A glutamine on a helix of the target, a STAS/SEC14 domain-containing protein from Desulfovibrionaceae, sits where all three binding loops of a 119-residue nanobody meet. The structures and binding outcomes described here all come from computer prediction, not from measurement.

Target sequence: MAYTQIFTSKNEYLLCITDGVVDDAETFIEWALKLVAKAREARRTRILVDNRTLRLDLSPLDIITFANFLEDQGTAKLGLRLAVLSNPHNPETSRLVETALVNRSASYRSFRSQQEAQEWLLGEPLLSE

Starting nanobody: QWQLVESGGGLVQAGGSLRLSCTASGFNFIIYNFGWYRQTAGNEREWVAFIPLVEPPEYADSVKGRFTISRDNAKNTVYLQMNSLKPEDTAVYYCAAGLSSRPDGMSYWGQGTPVTVSS

Backbone model:
């Protein structure tokens, strides 16, 4: 299955809207690398990711494979900060993705509220557990 | 079915330049790291240059400042620009691809393109 990824540059952040299905680690890696490339092209380090209509059909192994790959490539050194609006029908998958990335020092946090996501994204870095 | 095809090799005089190309098909180019390697008769294949997905390119000491690796995701192509060529650069040059961020983690190999640098 395919997904669409639409980017819009806002005054203070890059907006990424994803719709469709991601059903394996390779596809999720592709999604992440396209996001990284666009953020670098736009010279933005703060990204609001709207994945509310994105279905993540990923096993825990897929999630760990994805997170390990990004860590191996050194993406955390890019200084990106991601606030993610996750799909409410995938709460467990969203939690596992966040845990895997945060454990690997990514600045990545899921939200249900767009206002809370924007406040976290645009404020001083919060100390996350 | 995956494929890596090198081109651009040939005969050049010392001090000259060549640009090698490596066109990939049959796998998702954007998620792969790429490298160039070379082999002379009777010797082991040696690493030349590596372009990871995120970090800057890396080069063997023997080619730093003379060779430049680059990639064009739109054309599924990796390049090796070789300047100030020396006779000791004479070799068969191979393109390789892998998911590892390290040059020793290559999974796919091309057939090679010969380069001869004459005195």
């Amino acid at each position: 299955m395919a997904y669409t990824q639409i980017f819009t540059s806002k005054n203070e952040y890059l907006l990424c809207i994803t719709d469709g299905v991601v059903d394996d680690a390779e596809t999720f890696i592709e999604w992440a690398l396209k996001l990284v490339a666009k953020a670098r092209e736009a010279r933005r380090t703060r990204i609001l990711v709207d994945n509310r209509t994105l279905r993540l059909d990923l096993s825990p192994l897929d999630i760990i494979t994805f997170a390990n790959f990004l860590e191996d490539q050194g993406t955390a050194k890019l200084g990106l900060r991601l606030a993610v609006l996750s799909n409410p029908h995938n709460p467990e998958t969203s939690r596992l993705v966040e845990t895997a990335l945060v454990n690997r020092s990514a600045s990545y946090r899921s939200f249900r509220s767009q206002q809370e996501a924007q406040e976290w994204l645009l404020g001083e870095p919060l100390l996350s557990e | 079915q995956w494929q890596l095809v090198e081109s651009g090799g040939g005969l050049v005089q010392a001090g000259g330049s060549l640009r090698l190309s490596c066109t990939a098909s049959g796998f998702n180019f954007i998620i792969y790291n790429f490298g160039w390697y070379r082999q002379t008769a009777g010797n082991e294949r040696e690493w030349v240059a590596f372009i990871p997905l995120v970090e800057p390119p890396e080069y063997a000491d023997s080619v730093k400042g003379r060779f430049t690796i680059s990639r064009d995701n739109a054309k599924n192509t990796v390049y090796l620009q070789m300047n100030s060529l020396k006779p000791e650069d004479t070799a068969v040059y191979y393109c390789a691809a892998g998911l590892s961020s390290r040059p020793d983690g290559m999974s796919y190999w091309g057939q090679g393109t010969p380069v001869t640098v004459s005195s």

Residues are numbered sequentially along each chain, not by an antibody scheme. Every mutation is in the nanobody, and each variant is built on the parent sequence, the best design so far.

Does predicted binding stay unchanged with valine in place of both Ile30 and Ile31, arginine in place of Asn33 and aspartate in place of Leu53? In CDR1, Ile30 touches target Lys34, Ile31 nestles among target Glu26, Ile29, Glu30 and Leu33, and Asn33 hydrogen-bonds to the central glutamine, target Gln73. In CDR2, Leu53 covers target Leu33, Phe69 and Gln73. No, predicted binding drops sharply, and no reliable complex emerges. A charge against hydrophobic residues is one plausible cause.

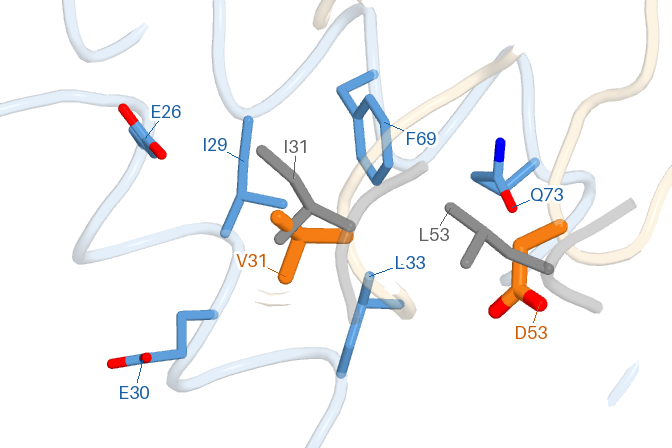
Valine in place of Ile31 and aspartate in place of Leu53, with old side chains gray, new ones orange and target residues, including Leu33 and Phe69, blue. Each close-up shows one of several predicted models, with close polar atoms joined by dashes; the description keeps to bonds found in a majority of the models.

Would valine in place of Ile30, histidine in place of Ile31, arginine in place of Glu55 and threonine in place of Ser101 mature affinity? The isoleucines rest on the helix carrying target Leu33, Glu55 in CDR2 forms a salt bridge with target Lys77, and Ser101 in CDR3 hydrogen-bonds to target Asp72. No, predicted affinity erodes severely. The nanobody's placement is uncertain, though arginine may repel that lysine.

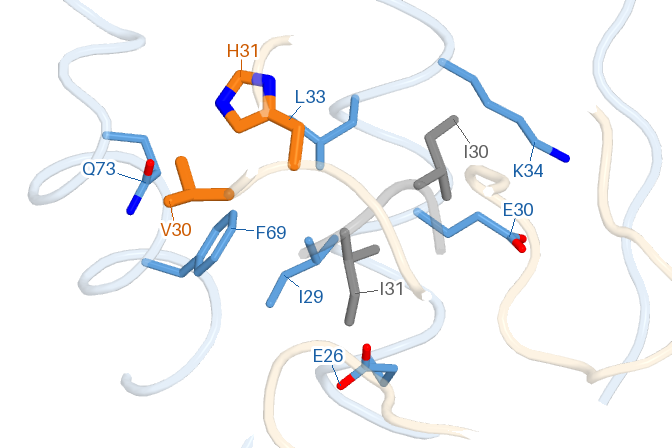
Histidine in place of Ile31 and valine in place of Ile30, near target Glu30, Leu33 and Lys34.

Is the variant with only histidine in place of Ile31 predicted to bind better? The isoleucine contacts target Glu26, Ile29, Glu30 and Leu33. No, it is predicted to be far worse, with no dependable binding arrangement. This mutation suffices alone, suggesting that a polar ring fits poorly where the branched hydrocarbon sits.

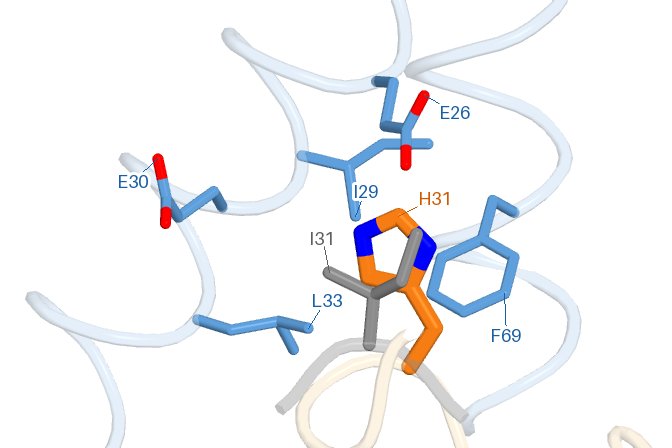
Histidine in place of Ile31, beside target Glu26, Ile29, Glu30 and Leu33.

Is modelled binding unchanged by lysine in place of Asn28, methionine in place of Glu55, asparagine in place of Ser100 and arginine in place of Ser101? Asn28 in CDR1 hydrogen-bonds to target Glu30, and Glu55 pairs with target Lys77. Ser100 grazes target Asp72 and Gln73, which Ser101 contacts closely. No, modelled binding falls steeply, leaving no trustworthy structure. Disturbing several polar contacts together may be responsible.

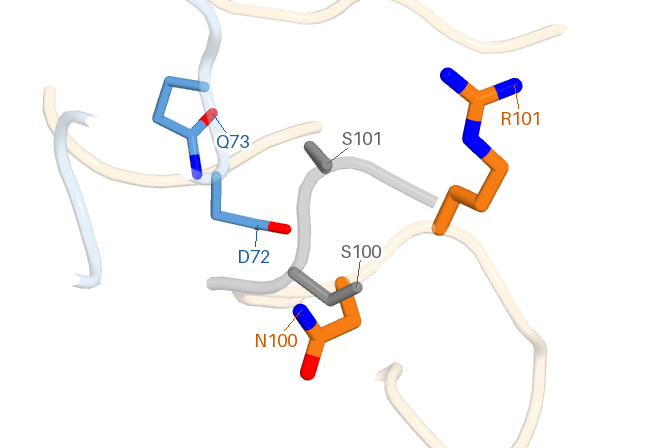
Arginine in place of Ser101 and asparagine in place of Ser100, overlaid on the parent's pose near target Asp72 and Gln73.

Would affinity mature with phenylalanine in place of Leu53, aspartate in place of Glu55, arginine in place of Ser100 and threonine in place of Ser101? Leu53 meets target Leu33, Phe69 and Gln73, Glu55 pairs with target Lys77, and the serines face target Asp72. No, predicted affinity stays about flat. Phe53 touches target Leu33, Val36 and Ala37, its backbone bonds to target Arg40, and Asp55 keeps the salt bridge. Positions 33 and 101 lose their hydrogen bonds, so gains and losses may cancel.

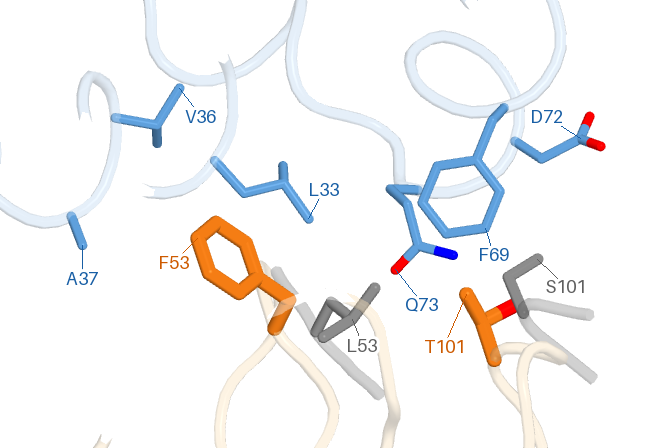
Phenylalanine in place of Leu53 and threonine in place of Ser101, with target Leu33, Val36, Asp72 and Gln73.

Is a better binder predicted with histidine in place of Asn28, leucine in place of Ile31, isoleucine in place of Val54 and arginine in place of Ser100? Asn28 and Ile31 meet target Glu30, Val54 in CDR2 rests against target Gln73, Thr75 and Leu78, and Ser100 brushes target Asp72. No, it is predicted worse. His28 bonds to target Glu26 and Glu30, and Ile54 keeps valine's partners. However, Leu31 loses target Glu30 and Leu33, and Ser101 loosens its hold on target Asp72, which may explain the decline.

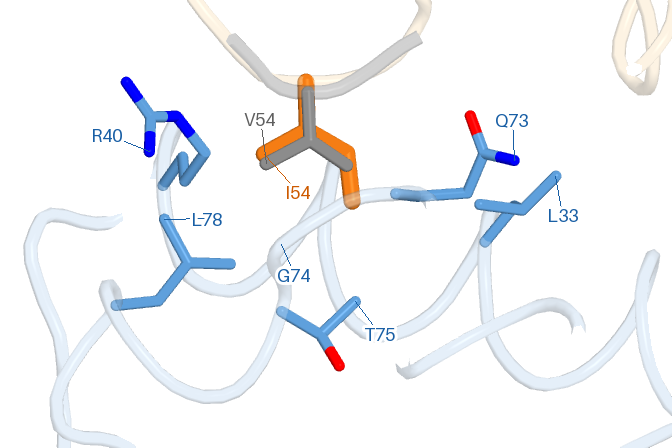
Isoleucine in place of Val54, near target Gln73, Thr75 and Leu78.

Does tyrosine in place of Ser101 leave predicted binding unchanged? The serine hydrogen-bonds to target Asp72 through both its hydroxyl and its backbone. No, predicted binding goes down. Tyrosine lies against target Asp72 and Gln73 without those bonds. An earlier Thr101 variant loses them too, at no net cost, so the ring's bulk may be part of the problem.

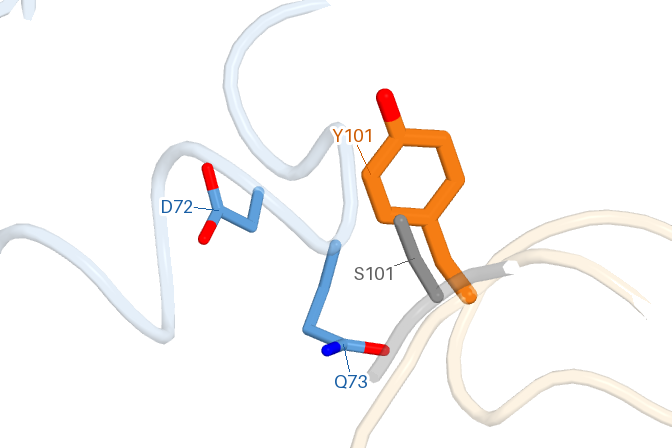
Tyrosine in place of Ser101, beside target Asp72 and Gln73.

Would leucine in place of Ile30, tyrosine in place of Leu53, aspartate in place of Ser100 and alanine in place of Ser101 count as affinity maturation? Ile30 touches target Lys34, Leu53 covers target Leu33 and Phe69, and the serines adjoin target Asp72. No, computed affinity erodes greatly, and no convincing complex forms. Repulsion between Asp100 and target Asp72 is one possibility.

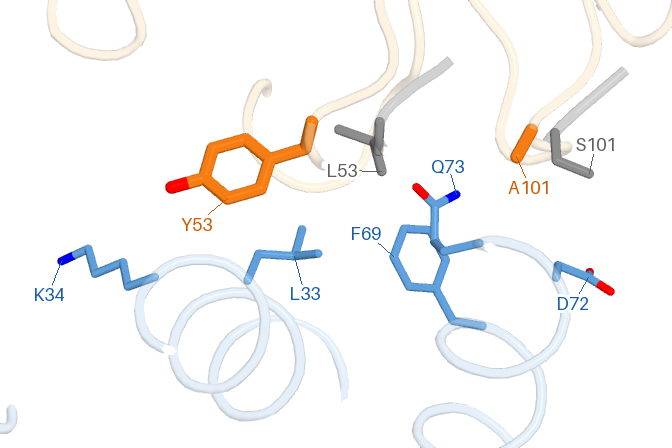
Tyrosine in place of Leu53 and alanine in place of Ser101, with target Leu33, Phe69 and Asp72.

Is the variant with phenylalanine in place of Ile30 predicted to be the better binder? The isoleucine leans only on target Lys34. Yes, it is predicted better and becomes the parent sequence. Phe30 reaches target Leu33 as well as Lys34, so the broader ring probably buries more hydrophobic surface on this helix.

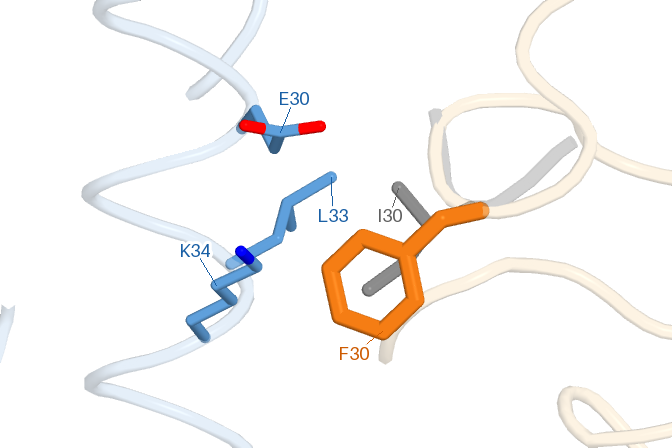
Phenylalanine in place of Ile30, with target Glu30, Leu33 and Lys34.

Does computed binding hold steady with histidine in place of Tyr32, glutamate in place of Pro56, arginine in place of Ser100 and alanine in place of Ser101? Tyr32 and Pro56 have no lasting target contact, Ser100 skims target Asp72, and Ser101 bonds to it. No, computed binding goes up, and all four mutations are carried forward. Glu56 in CDR2 forms a salt bridge with target Arg40, and Arg100 forms one with target Asp72. Ala101 keeps the backbone hydrogen bond, while His32 stays off the interface. The charge pairs probably help, though neither is tested alone, and earlier Arg100 variants lack this bridge.

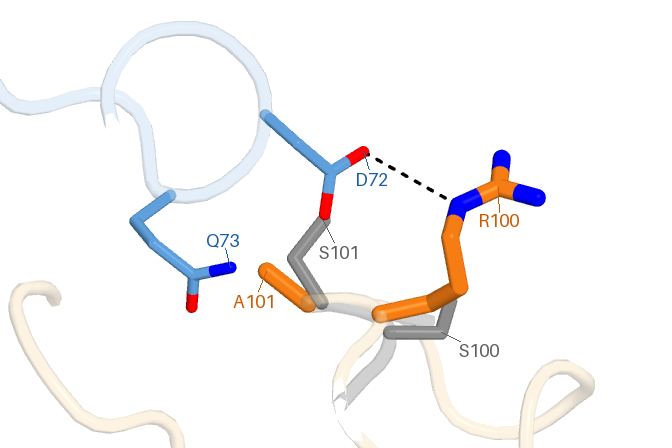
Alanine in place of Ser101 and arginine in place of Ser100, beside target Asp72 and Gln73.

Would asparagine in place of Ile31, valine in place of Leu53, arginine in place of Glu55 and proline in place of Leu99 mature affinity? Ile31 and Leu53 share target Leu33, Leu53 and CDR3's Leu99 share target Phe69, and Glu55 pairs with target Lys77. No, predicted affinity erodes badly. Asn31 trades its usual partners for target Phe69, Val53 and Pro99 lose that ring, and the salt bridge to target Lys77 disappears. Thinner hydrophobic packing likely contributes.

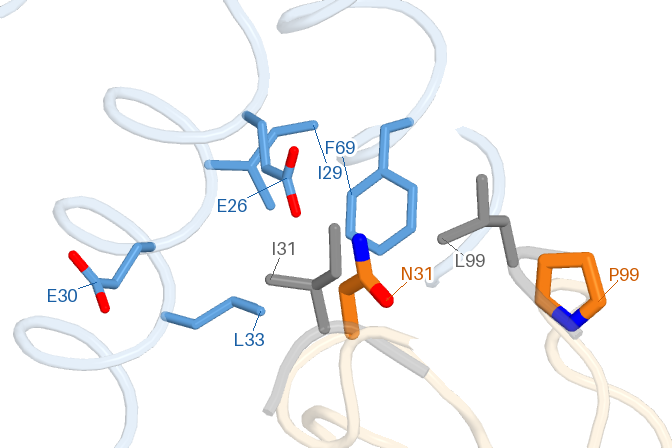
Asparagine in place of Ile31 and proline in place of Leu99, with target Ile29, Leu33 and Phe69.

Is better binding predicted with leucine in place of both Phe30 and Glu55, and serine in place of both Ala101 and Arg102? Phe30 spans target Glu30, Leu33 and Lys34, Glu55 pairs with target Lys77, Ala101 bonds to target Asp72, and Arg102 has no stable partner. No, it is predicted comparable, so the parent sequence stays. Leu30 only brushes target Leu33, Leu55 lies along target Lys77, Ser101 keeps alanine's contacts, and Val54 gains target Val36. New packing may offset what is lost.

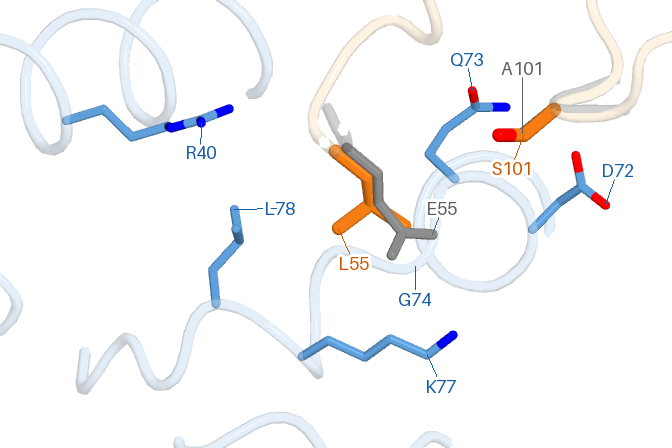
Leucine in place of Glu55 and serine in place of Ala101, with target Asp72, Gln73 and Lys77.

Is predicted binding unchanged with aspartate in place of Asn28, tryptophan in place of Phe30, phenylalanine in place of Ile31 and threonine in place of Asn33? Asn28 now bonds to target Glu26 and Glu30, Phe30 and Ile31 press on the same helix, and Asn33 bonds to target Gln73. No, predicted binding plunges, with no credible docked structure. Larger rings may crowd the helix, and aspartate may repel its glutamates.

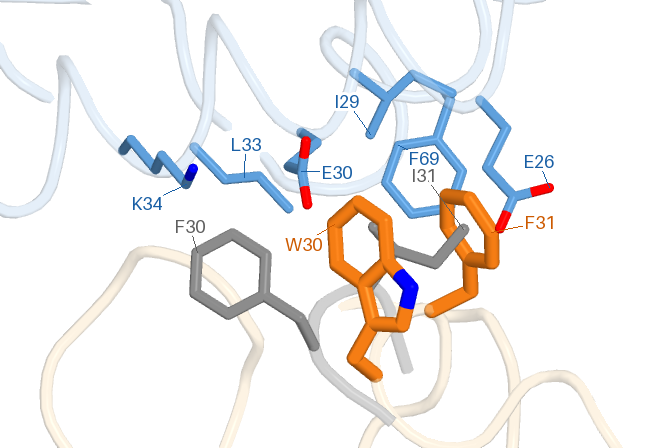
Phenylalanine in place of Ile31 and tryptophan in place of Phe30, near target Glu26, Glu30 and Leu33.

Would aspartate in place of Ser107 be an affinity-maturing mutation? This CDR3 serine makes no persistent target contact. No, expected affinity stays roughly flat, and the mutation is dropped. Aspartate finds no partner either, which probably explains the lack of effect.

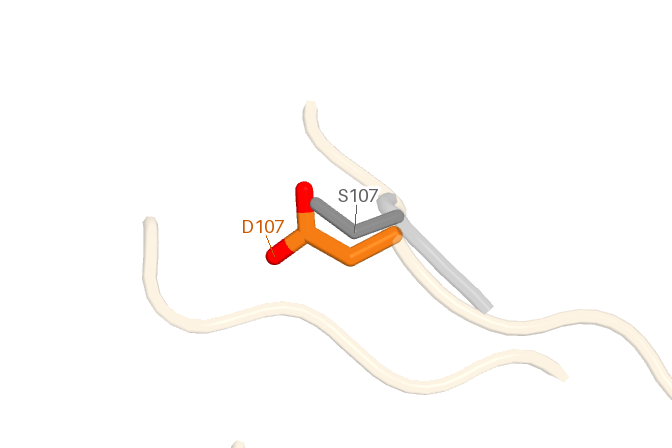
Aspartate in place of Ser107, with no target residue near enough to draw.

Is a better binder predicted with methionine in place of Phe34, leucine in place of Glu55, tyrosine in place of Asp104 and alanine in place of Gly105? Glu55 pairs with target Lys77, while the others, in CDR1 and CDR3, lack regular target contacts. Yes, this variant is predicted better and becomes the parent sequence. Leu55 rests against target Lys77, presumably along its hydrocarbon stem, and Val54 exchanges target Thr75 for Val36. The other new residues stay off the interface. Since Leu55 also appears in a neutral variant, the contacts do not explain the gain.

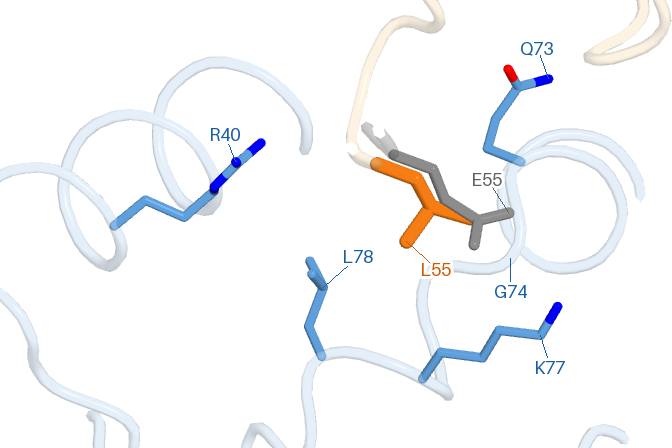
Leucine in place of Glu55, near target Arg40, Lys77 and Leu78.

Does modelled binding stay level with asparagine in place of Phe30, glutamate in place of Val54, tryptophan in place of Glu56 and lysine in place of Arg100? Phe30 covers target Leu33 and its neighbours, Val54 meets target Val36, Gln73 and Leu78, and Glu56 and Arg100 pair with target Arg40 and Asp72, respectively. No, modelled binding goes far down. Glu54 takes over the bridge to target Arg40 but loses target Leu78, Asn30 and Trp56 scarcely reach the target, and Lys100 touches target Asp72 without bridging. Together, the losses probably outweigh the new pairing.

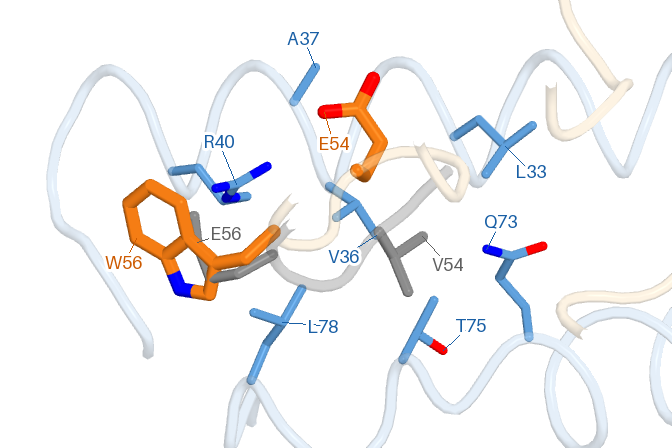
Glutamate in place of Val54 and tryptophan in place of Glu56, with target Val36, Arg40 and Leu78.

The best design overall carries Phe30, His32, Met34, Leu55, Glu56, Arg100, Ala101, Tyr104 and Ala105. It is predicted to bind far better than the starting nanobody, with a confidently modelled interface.

Final sequence: QWQLVESGGGLVQAGGSLRLSCTASGFNFFIHNMGWYRQTAGNEREWVAFIPLVLEPEYADSVKGRFTISRDNAKNTVYLQMNSLKPEDTAVYYCAAGLRARPYAMSYWGQGTPVTVSS

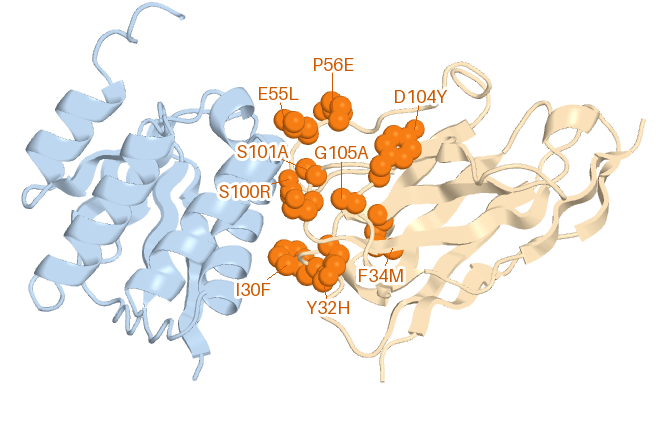
The whole final complex, with the target pale blue, the nanobody pale orange and side chains that differ from the start as orange spheres.

Against this target, the predictions favor a hydrophobic centre with polar partners around it. The binder's Phe30 and Ile31 cover the helix around target Leu33, Leu53 and Leu99 meet target Phe69, and Val54 reaches target Val36 and Leu78. Single mutations support an aromatic ring at binder position 30 and isoleucine over histidine at 31, while most other preferences rest on combined changes.

Around that centre, the favored binder offers a neutral hydrogen-bonding side chain at 28 to target Glu26 and Glu30, an acid at 56 to target Arg40, and arginine at 100 to target Asp72. Asn33 and the Leu99 backbone hold target Gln73. Serine or alanine at 101 preserves the backbone bond to target Asp72, and either an acid or leucine at 55 suits target Lys77.

The predictions argue against replacing Ile31 or putting a bulky residue at 101. Less certainly, they also disfavor charges at 53 and 54, and like charges facing each other across the interface.